# Fitting a nanobody to a bacterial rhodanese domain

The starting design is a nanobody (VHH) of 126 residues with no settled position on its target, a bacterial rhodanese domain-containing protein. All structures and binding outcomes here come from assessing computed interfaces, and none is measured.

Target sequence: MTKKISPDELAELIDNAQNFVLIDTLPRTAYDEGHLPGAISIVSDEILIRAPREVPDRGKMIVVYCASAVCQRAGLAAERLESLGYTNVLHYVDGKRGWLDSGRELEAS

Starting design: AVQLQASGGGFVQPGGSLRLSCAASGFTSSTLSDGWFRQAPGKEREFVSAILYNSGITYYADSVKGRFTISRDNSKNTVYLQMNSLRAEDTATYYCARRLTASGRGYSDSEYYDVWGQGTQVTVSS

Computed backbone of the complex, before any changes:
Amino acid sequence: MTKKISPDELAELIDNAQNFVLIDTLPRTAYDEGHLPGAISIVSDEILIRAPREVPDRGKMIVVYCASAVCQRAGLAAERLESLGYTNVLHYVDGKRGWLDSGRELEAS
Amino acid sequence: AVQLQASGGGFVQPGGSLRLSCAASGFTSSTLSDGWFRQAPGKEREFVSAILYNSGITYYADSVKGRFTISRDNSKNTVYLQMNSLRAEDTATYYCARRLTASGRGYSDSEYYDVWGQGTQVTVSS
């Protein structure tokens, strides 16, 4: 099972400028409407093709998320990343919903 | 409320190993991180290591990287600090602590840890 991270833990990573990649796994249009600070857009369907190019270091810490705890995209993205040999993948399960519920703001493109 | 009980300190020769334990009891529904701090005589309390509760992400002070390992056993509600290749400068009273909620400060700032265990003495001497 992919390791999980809470909203407060993710905020700690962001606030401390930790060296990691945050991936919004929703379609680009949803990403443009609002995403977590510093997130890049790689829709879950395109992880296998785009992740090796965009995150070439297989040891890089990667956090994946989507819209909410019931959204399936982030879990699929995490599985796909792990199948490519990424060894440090975390799943932010609560997604954009959880981020907003924790009193935090999204960025827009 | 949660209480922390640190144990496992002792007297050891340089190059030796010790494992510290920090058992948590009570209600822990709001935990951000557990950490280890140490204080040697005449010095300020300093950060040693921390572990985020859910993700398990770990942090280490530069002085202990590669020698110390923090870990958590959720079934025992216990955090460990495995200390290898011990040196005289590691001699200190070691404290475990728990940070309950985000405060806008990082994992290494002792002022933002809400719950503290009693210290356990580690003495490294030939």
């Amino acid at each position: 099972m992919t390791k999980k991270i809470s909203p407060d833990e993710l905020a700690e990573l962001i606030d401390n400028a930790q060296n990691f990649v945050l991936i919004d796994t929703l379609p680009r249009t949803a990403y443009d409407e609002g995403h977590l600070p510093g997130a890049i857009s790689i829709v879950s369907d395109e992880i296998l093709i785009r992740a090796p190019r965009e995150v070439p270091d297989r040891g890089k810490m990667i956090v994946v998320y989507c819209a909410s705890a019931v959204c399936q995209r982030a879990g699929l993205a995490a599985e796909r990343l792990e199948s490519l040999g990424y060894t440090n993948v975390l799943h932010y399960v609560d997604g954009k919903r959880g981020w907003l519920d924790s009193g935090r703001e999204l960025e827009a493109s | 409320a949660v209480q922390l009980q640190a144990s496992g300190g002792g007297f050891v020769q340089p190059g030796g190993s010790l494992r510290l334990s920090c058992a948590a009891s009570g209600f822990t529904s709001s935990t951000l991180s557990d950490g280890w701090f140490r204080q040697a005589p005449g010095k300020e309390r300093e950060f040693v290591s921390a572990i985020l509760y859910n993700s398990g992400i770990t942090y280490y002070a530069d002085s202990v990287k590669g020698r110390f390992t923090i870990s958590r056993d959720n079934s025992k509600n216990t955090v460990y600090l495995q200390m290898n290749s011990l040196r005289a400068e590691d001699t200190a009273t070691y404290y475990c602590a728990r940070r309950l909620t985000a405060s806008g400060r990082g994992y290494s700032d002792s002022e933002y840890y809400d719950v503290w265990g009693q210290g356990t003495q580690v003495t490294v001497s030939s």

Residues are numbered sequentially along each chain, not by an antibody scheme. Each candidate is made from the best design so far and compared with it.

## CDR2 and the margins of the interface

What is the expected binding outcome of I57V?

Prediction: Probably improved binding. Shortening this CDR2 side chain by one carbon gives the binder a defined pose, with V57 resting against the target's L13 and M61. Valine keeps isoleucine's branched, hydrophobic character and may fit this nonpolar patch more easily. I57V is carried forward.

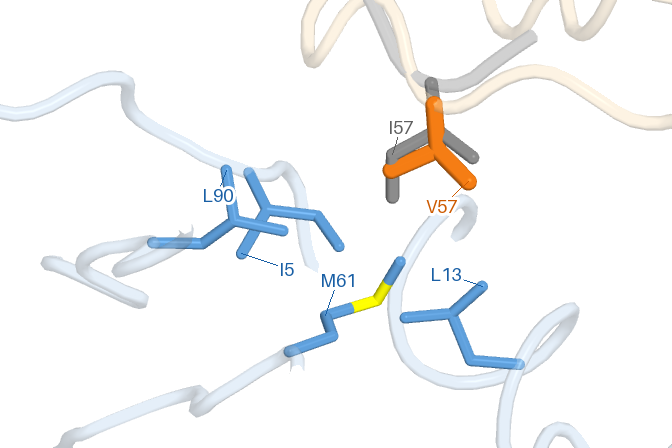
I57V beside target I5, L13, M61 and L90, with the old side chain gray, the new one orange and target residues blue. Dashes in these pictures mark polar contacts in a single prediction; some don't hold up in repeat predictions, and the text doesn't count them.

Does D114E improve complementarity at the interface?

Prediction: No, binding is about the same. Neither acid at this CDR3 position keeps a steady contact with the target. Elsewhere, a hydrogen bond appears between the backbones of binder S55 and target K4, without evident benefit. D114 stays.

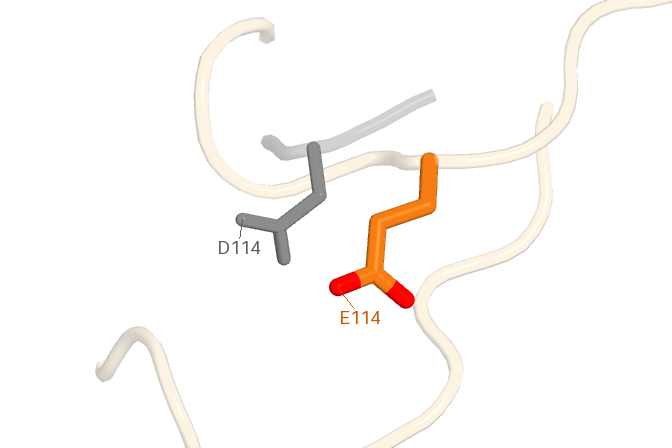
D114E, with no target residue close enough to draw.

True or false: with T31V, the binder no longer binds as well as the best design so far?

Prediction: False; it binds about as well. This CDR1 residue makes no lasting target contact before or after, which probably explains why trading a hydroxyl for a methyl matters little. T31 stays.

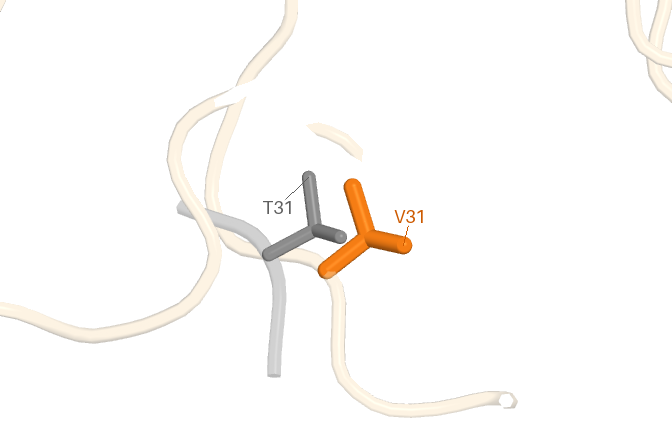
T31V, with no target residue within drawing range.

## The loops facing the target's acidic helix

What is the expected affinity change for S55N?

Prediction: A large decrease. In CDR2, S55 lies against target I5 and makes both backbone and side-chain hydrogen bonds with target E9. With asparagine, the binder has no reliable pose. An amide can also form hydrogen bonds, so the likely problem is its extra size or different geometry. S55 stays.

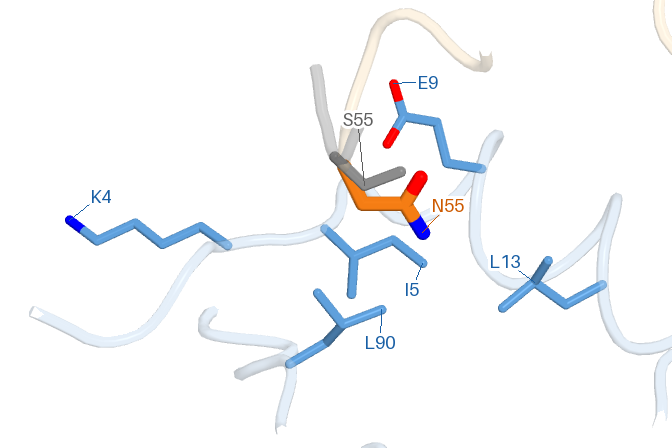
S55N laid onto the earlier design's pose, near target K4, I5, E9, L13 and L90.

What does N54K do to the interaction with the target?

Prediction: It loosens the interaction. N54, also in CDR2, touches and hydrogen-bonds to target E9, whereas the lysine candidate cannot be placed with confidence. A positive charge looks attractive beside glutamate, but a long, flexible chain may not reproduce asparagine's close fit. N54 stays.

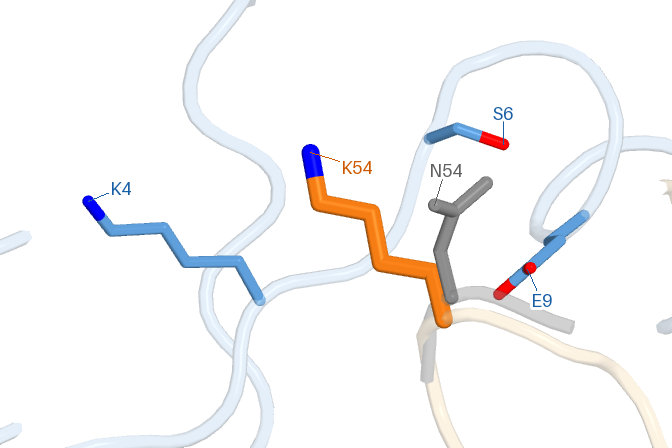
N54K beside target K4, S6 and E9.

What is the expected binding outcome of A102E?

Prediction: Probably much diminished binding. A102 in CDR3 only grazes the target's D8 and R104, yet glutamate leaves the pose undefined. Crowding or repulsion from D8 may outweigh any attraction to R104. Alanine is retained.

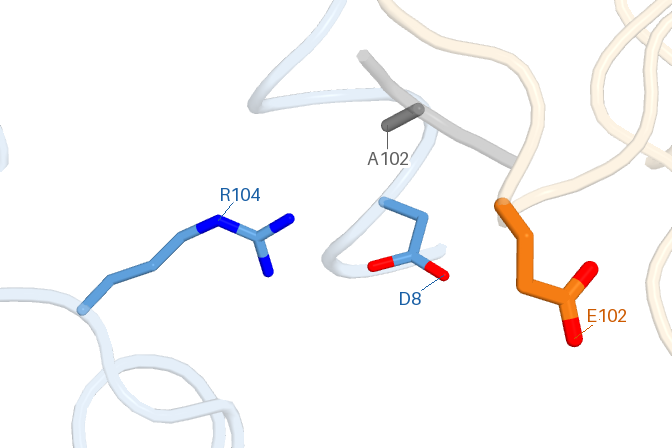
A102E laid onto the earlier design's pose, near target D8 and R104.

Does Y53D/Y59T improve complementarity at the interface?

Prediction: No, binding worsens sharply. In CDR2, Y53 makes a backbone hydrogen bond with target E9, and Y59 brushes target E12, L13 and Q18. The candidate finds no settled position. An added acid near E9 could be responsible, as could the loss of either ring. Both tyrosines stay.

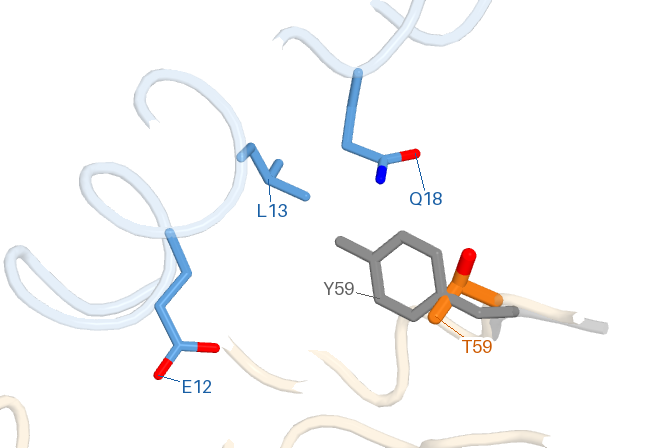
Y59T beside target E12, L13 and Q18.

True or false: with L32F/Y53R/R105Q, the binder no longer binds as well as the best design so far?

Prediction: True, it binds far less well. Beforehand, L32 in CDR1 leans on target D8 and E9, Y53 in CDR2 has its backbone bond to E9, and R105 in CDR3 lightly touches target D15 and N16. Afterward, no dependable pose remains. Bulk and charge change together across the loops, so no single mutation can be blamed. None is kept.

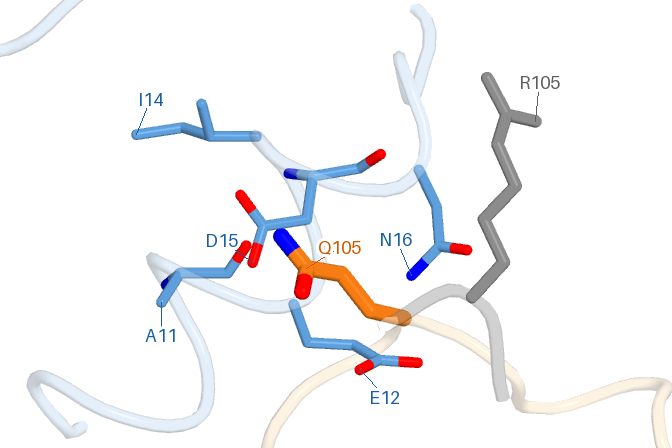
R105Q laid onto the earlier design's pose, near target A11, E12, I14, D15 and N16.

## Position 52 and its CDR2 and CDR3 surroundings

What is the expected affinity change for L52F/D109P/S110R?

Prediction: A large increase. L52 in CDR2 contacts only target E9, while F52 spreads across E9, E12 and L13. The pose shifts: binder S33 gains a hydrogen bond to target E12, binder V57 reaches target K3 and L90, and binder N54 gives up its bonds and packing with E9.

A flat ring plausibly suits a surface made of leucine and the carbon stems of glutamates. However, CDR3 positions 109 and 110, despite having no steady target contact before or after, could contribute through loop shape or a more positive charge. All three mutations are carried forward.

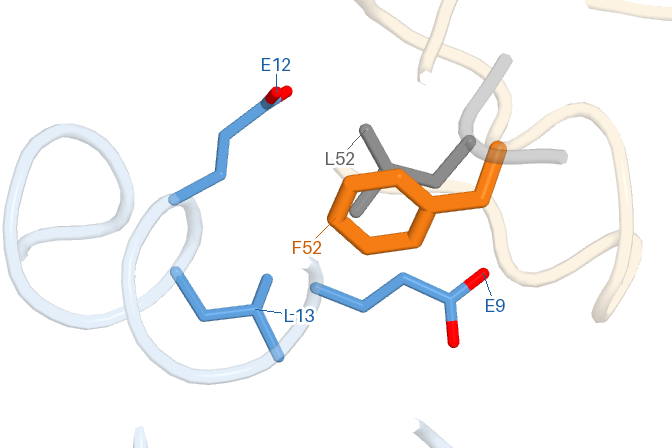
L52F beside target E9, E12 and L13.

What does F52L/Y53K/P109D do to the interaction with the target?

Prediction: It loosens the interaction greatly. The ring covering target E9, E12 and L13 is removed, and the pose becomes uncertain. Neither Y53 nor P109 holds a steady target contact in the best design so far, making F52L the natural suspect, though it is not isolated. The candidate is set aside.

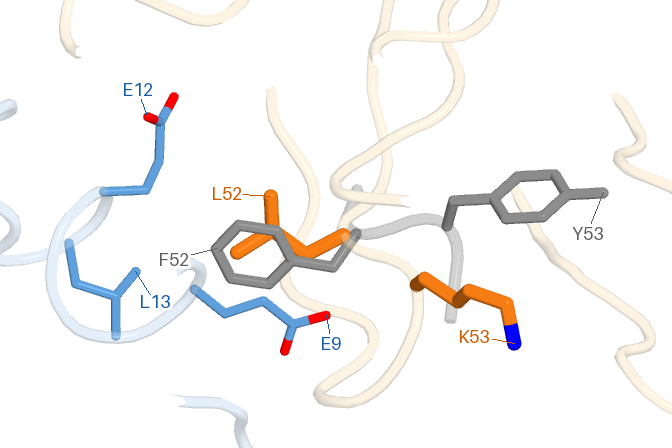
F52L and Y53K with target E9, E12 and L13.

What is the expected binding outcome of S55Y/R99W?

Prediction: Probably much weaker binding. Binder S55 hydrogen-bonds to target E9, while R99 in CDR3 lies against target E12 and forms a salt bridge with it. With bulky aromatics at both positions, no reliable pose emerges. This agrees with S55N in suggesting limited room at 55, although losing the arginine may also matter. Neither mutation is kept.

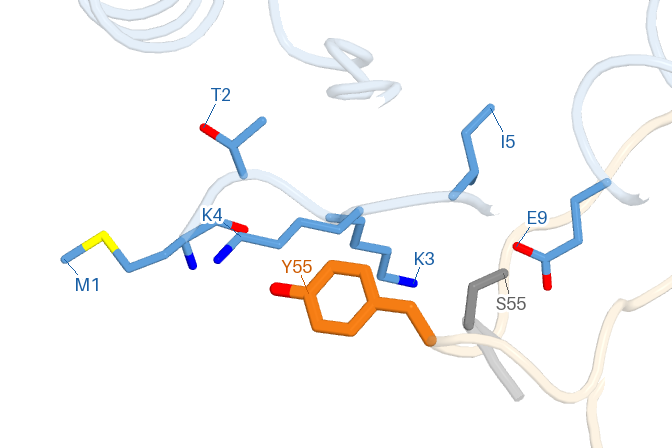
S55Y laid onto the earlier design's pose, near target M1, T2, K3, K4, I5 and E9.

Does N54Y improve complementarity at the interface?

Prediction: No, binding is far worse. N54 now only skims target E9. Tyrosine rests against target K4, I5 and S6 and makes a backbone hydrogen bond with E9, while binder V57 loses target K3. These contacts do not readily explain so large a drop, a reminder that added contact need not help. N54 stays.

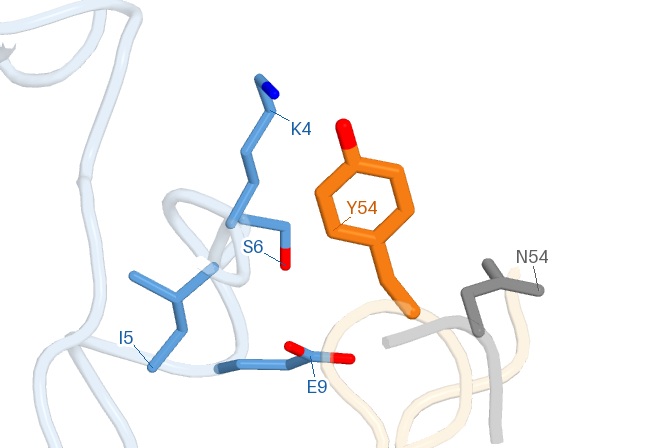
N54Y beside target K4, I5, S6 and E9.

True or false: with S33A/R99K/P109G, the binder no longer binds as well as the best design so far?

Prediction: True, it binds much less well. Alanine at CDR1 position 33 loses serine's hydrogen bond to target E12. K99 keeps the salt bridge to E12 but lacks arginine's packing, and position 109 still has no steady contact.

The pose shifts, and binder Y59 also lets go of E12. Binder L32 gains contact with E12 and binder N54 regains its bonds to E9, without making up the difference. A weakened network around E12 is a plausible cause, as is a floppier CDR3 with glycine. None of these mutations is kept.

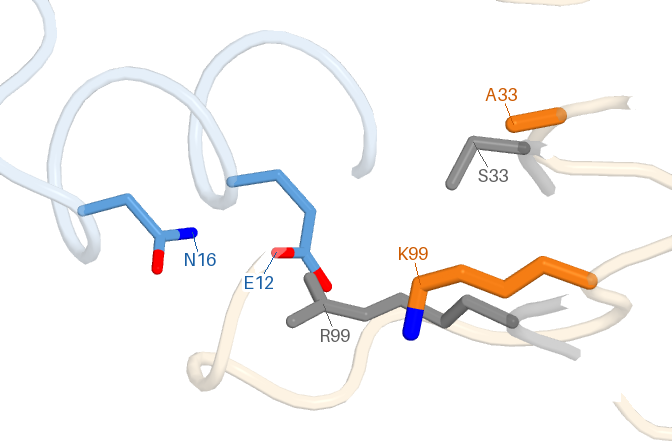
R99K and S33A with target E12 and N16.

What is the expected affinity change for F52Y?

Prediction: A large decrease. F52 sits on target E9, E12 and L13, and adding just a hydroxyl leaves the binder without a convincing pose. The ring's tip may point into a nonpolar spot where a hydroxyl would shed water without finding a partner. F52 stays.

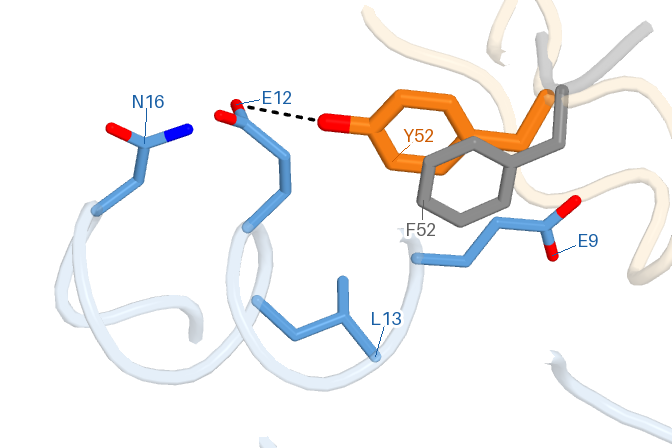
F52Y beside target E9, E12, L13 and N16.

## Along CDR3 and across the helix

What does S108G/Y113N do to the interaction with the target?

Prediction: It tightens the interaction. In CDR3, position 108 has no steady target contact either way, and N113 loses tyrosine's faint touch on target E12. The gains lie elsewhere: binder L32 meets E12, binder A102 meets target A11, and framework Y60 makes a backbone hydrogen bond with target Q18. Binder R99 loses its salt bridge to E12. The benefit therefore seems indirect, perhaps from CDR3 settling differently, and cannot be assigned to either mutation alone. Both are carried forward.

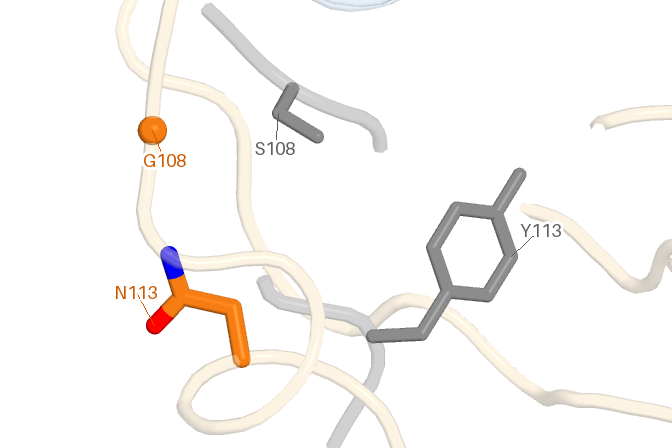
Y113N and S108G, with the old binder laid onto the new pose and no target residue close enough to draw.

What is the expected binding outcome of F52W/G106R/R110S?

Prediction: Probably unchanged binding. W52 keeps the contacts with target E9, E12 and L13, extends to I5 and L90, and hydrogen-bonds to E12. In CDR3, R106 trades glycine's backbone bond with target D15 for contact with target P37 and G38 and a salt bridge to target E107. S110 loses arginine's light touch on target N16.

Elsewhere, binder R99 gains salt bridges to E12 and D15, but binder S55 loses its backbone bond to E9, V57 its contact with L90, and Y59 its packing on E12. Gains and losses appear to cancel. Tryptophan's fit here suggests that size alone does not explain the F52Y result. The mutations are not carried forward.

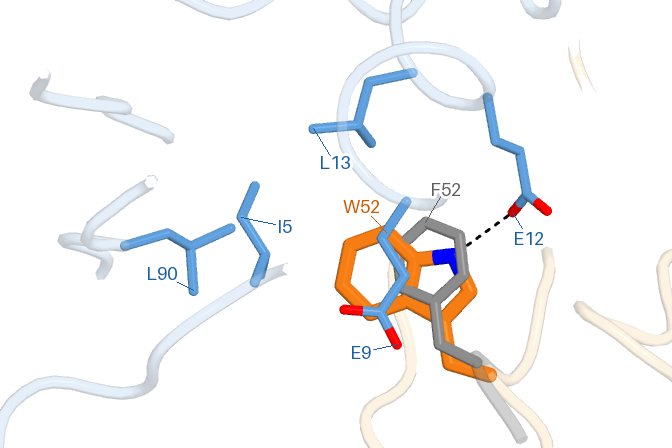
F52W beside target I5, E9, E12, L13 and L90.

## The whole interface

The best design overall carries L52F/I57V/S108G/D109P/S110R/Y113N. It is predicted to bind far better than the start, and its interface is modelled with moderate confidence.

Final design: AVQLQASGGGFVQPGGSLRLSCAASGFTSSTLSDGWFRQAPGKEREFVSAIFYNSGVTYYADSVKGRFTISRDNSKNTVYLQMNSLRAEDTATYYCARRLTASGRGYGPREYNDVWGQGTQVTVSS

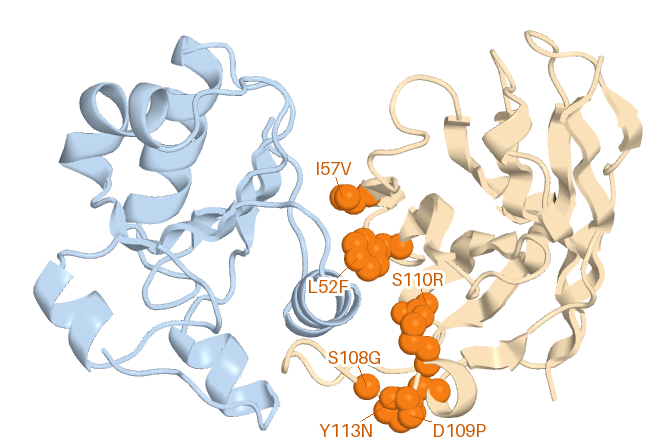
The final complex, with the target pale blue, the binder pale orange and side chains that differ from the start as orange spheres.

The predictions favor a binder that covers the target's acidic helix, from D8 to N16, with nonpolar packing and well-placed hydrogen bonds. For packing, they favor phenylalanine at binder position 52 over target E9, E12 and L13, and a compact valine at 57 against target K3, I5 and L90. Binder L32 adds cover over D8, E9 and E12.

For polar contacts, they favor a small serine at binder position 55, bonded to target E9. Around target E12 they favor keeping the hydroxyls of binder S33 and Y59 and the packing of R99, although these are only changed alongside other residues. In CDR3, a small A102 fits against target A11 and E12, and S103 through G106 hold target D15 through backbone hydrogen bonds. Framework Y60 and D62 bond to target Q18 and N19, respectively.

The predictions disfavor larger side chains at binder position 55, tyrosine at 52, lysine or tyrosine at 54, and glutamate at 102. Charged replacements for Y53 also deserve caution, though none is tested alone. On this surface, an extra contact or an opposite charge is not enough by itself to improve predicted binding.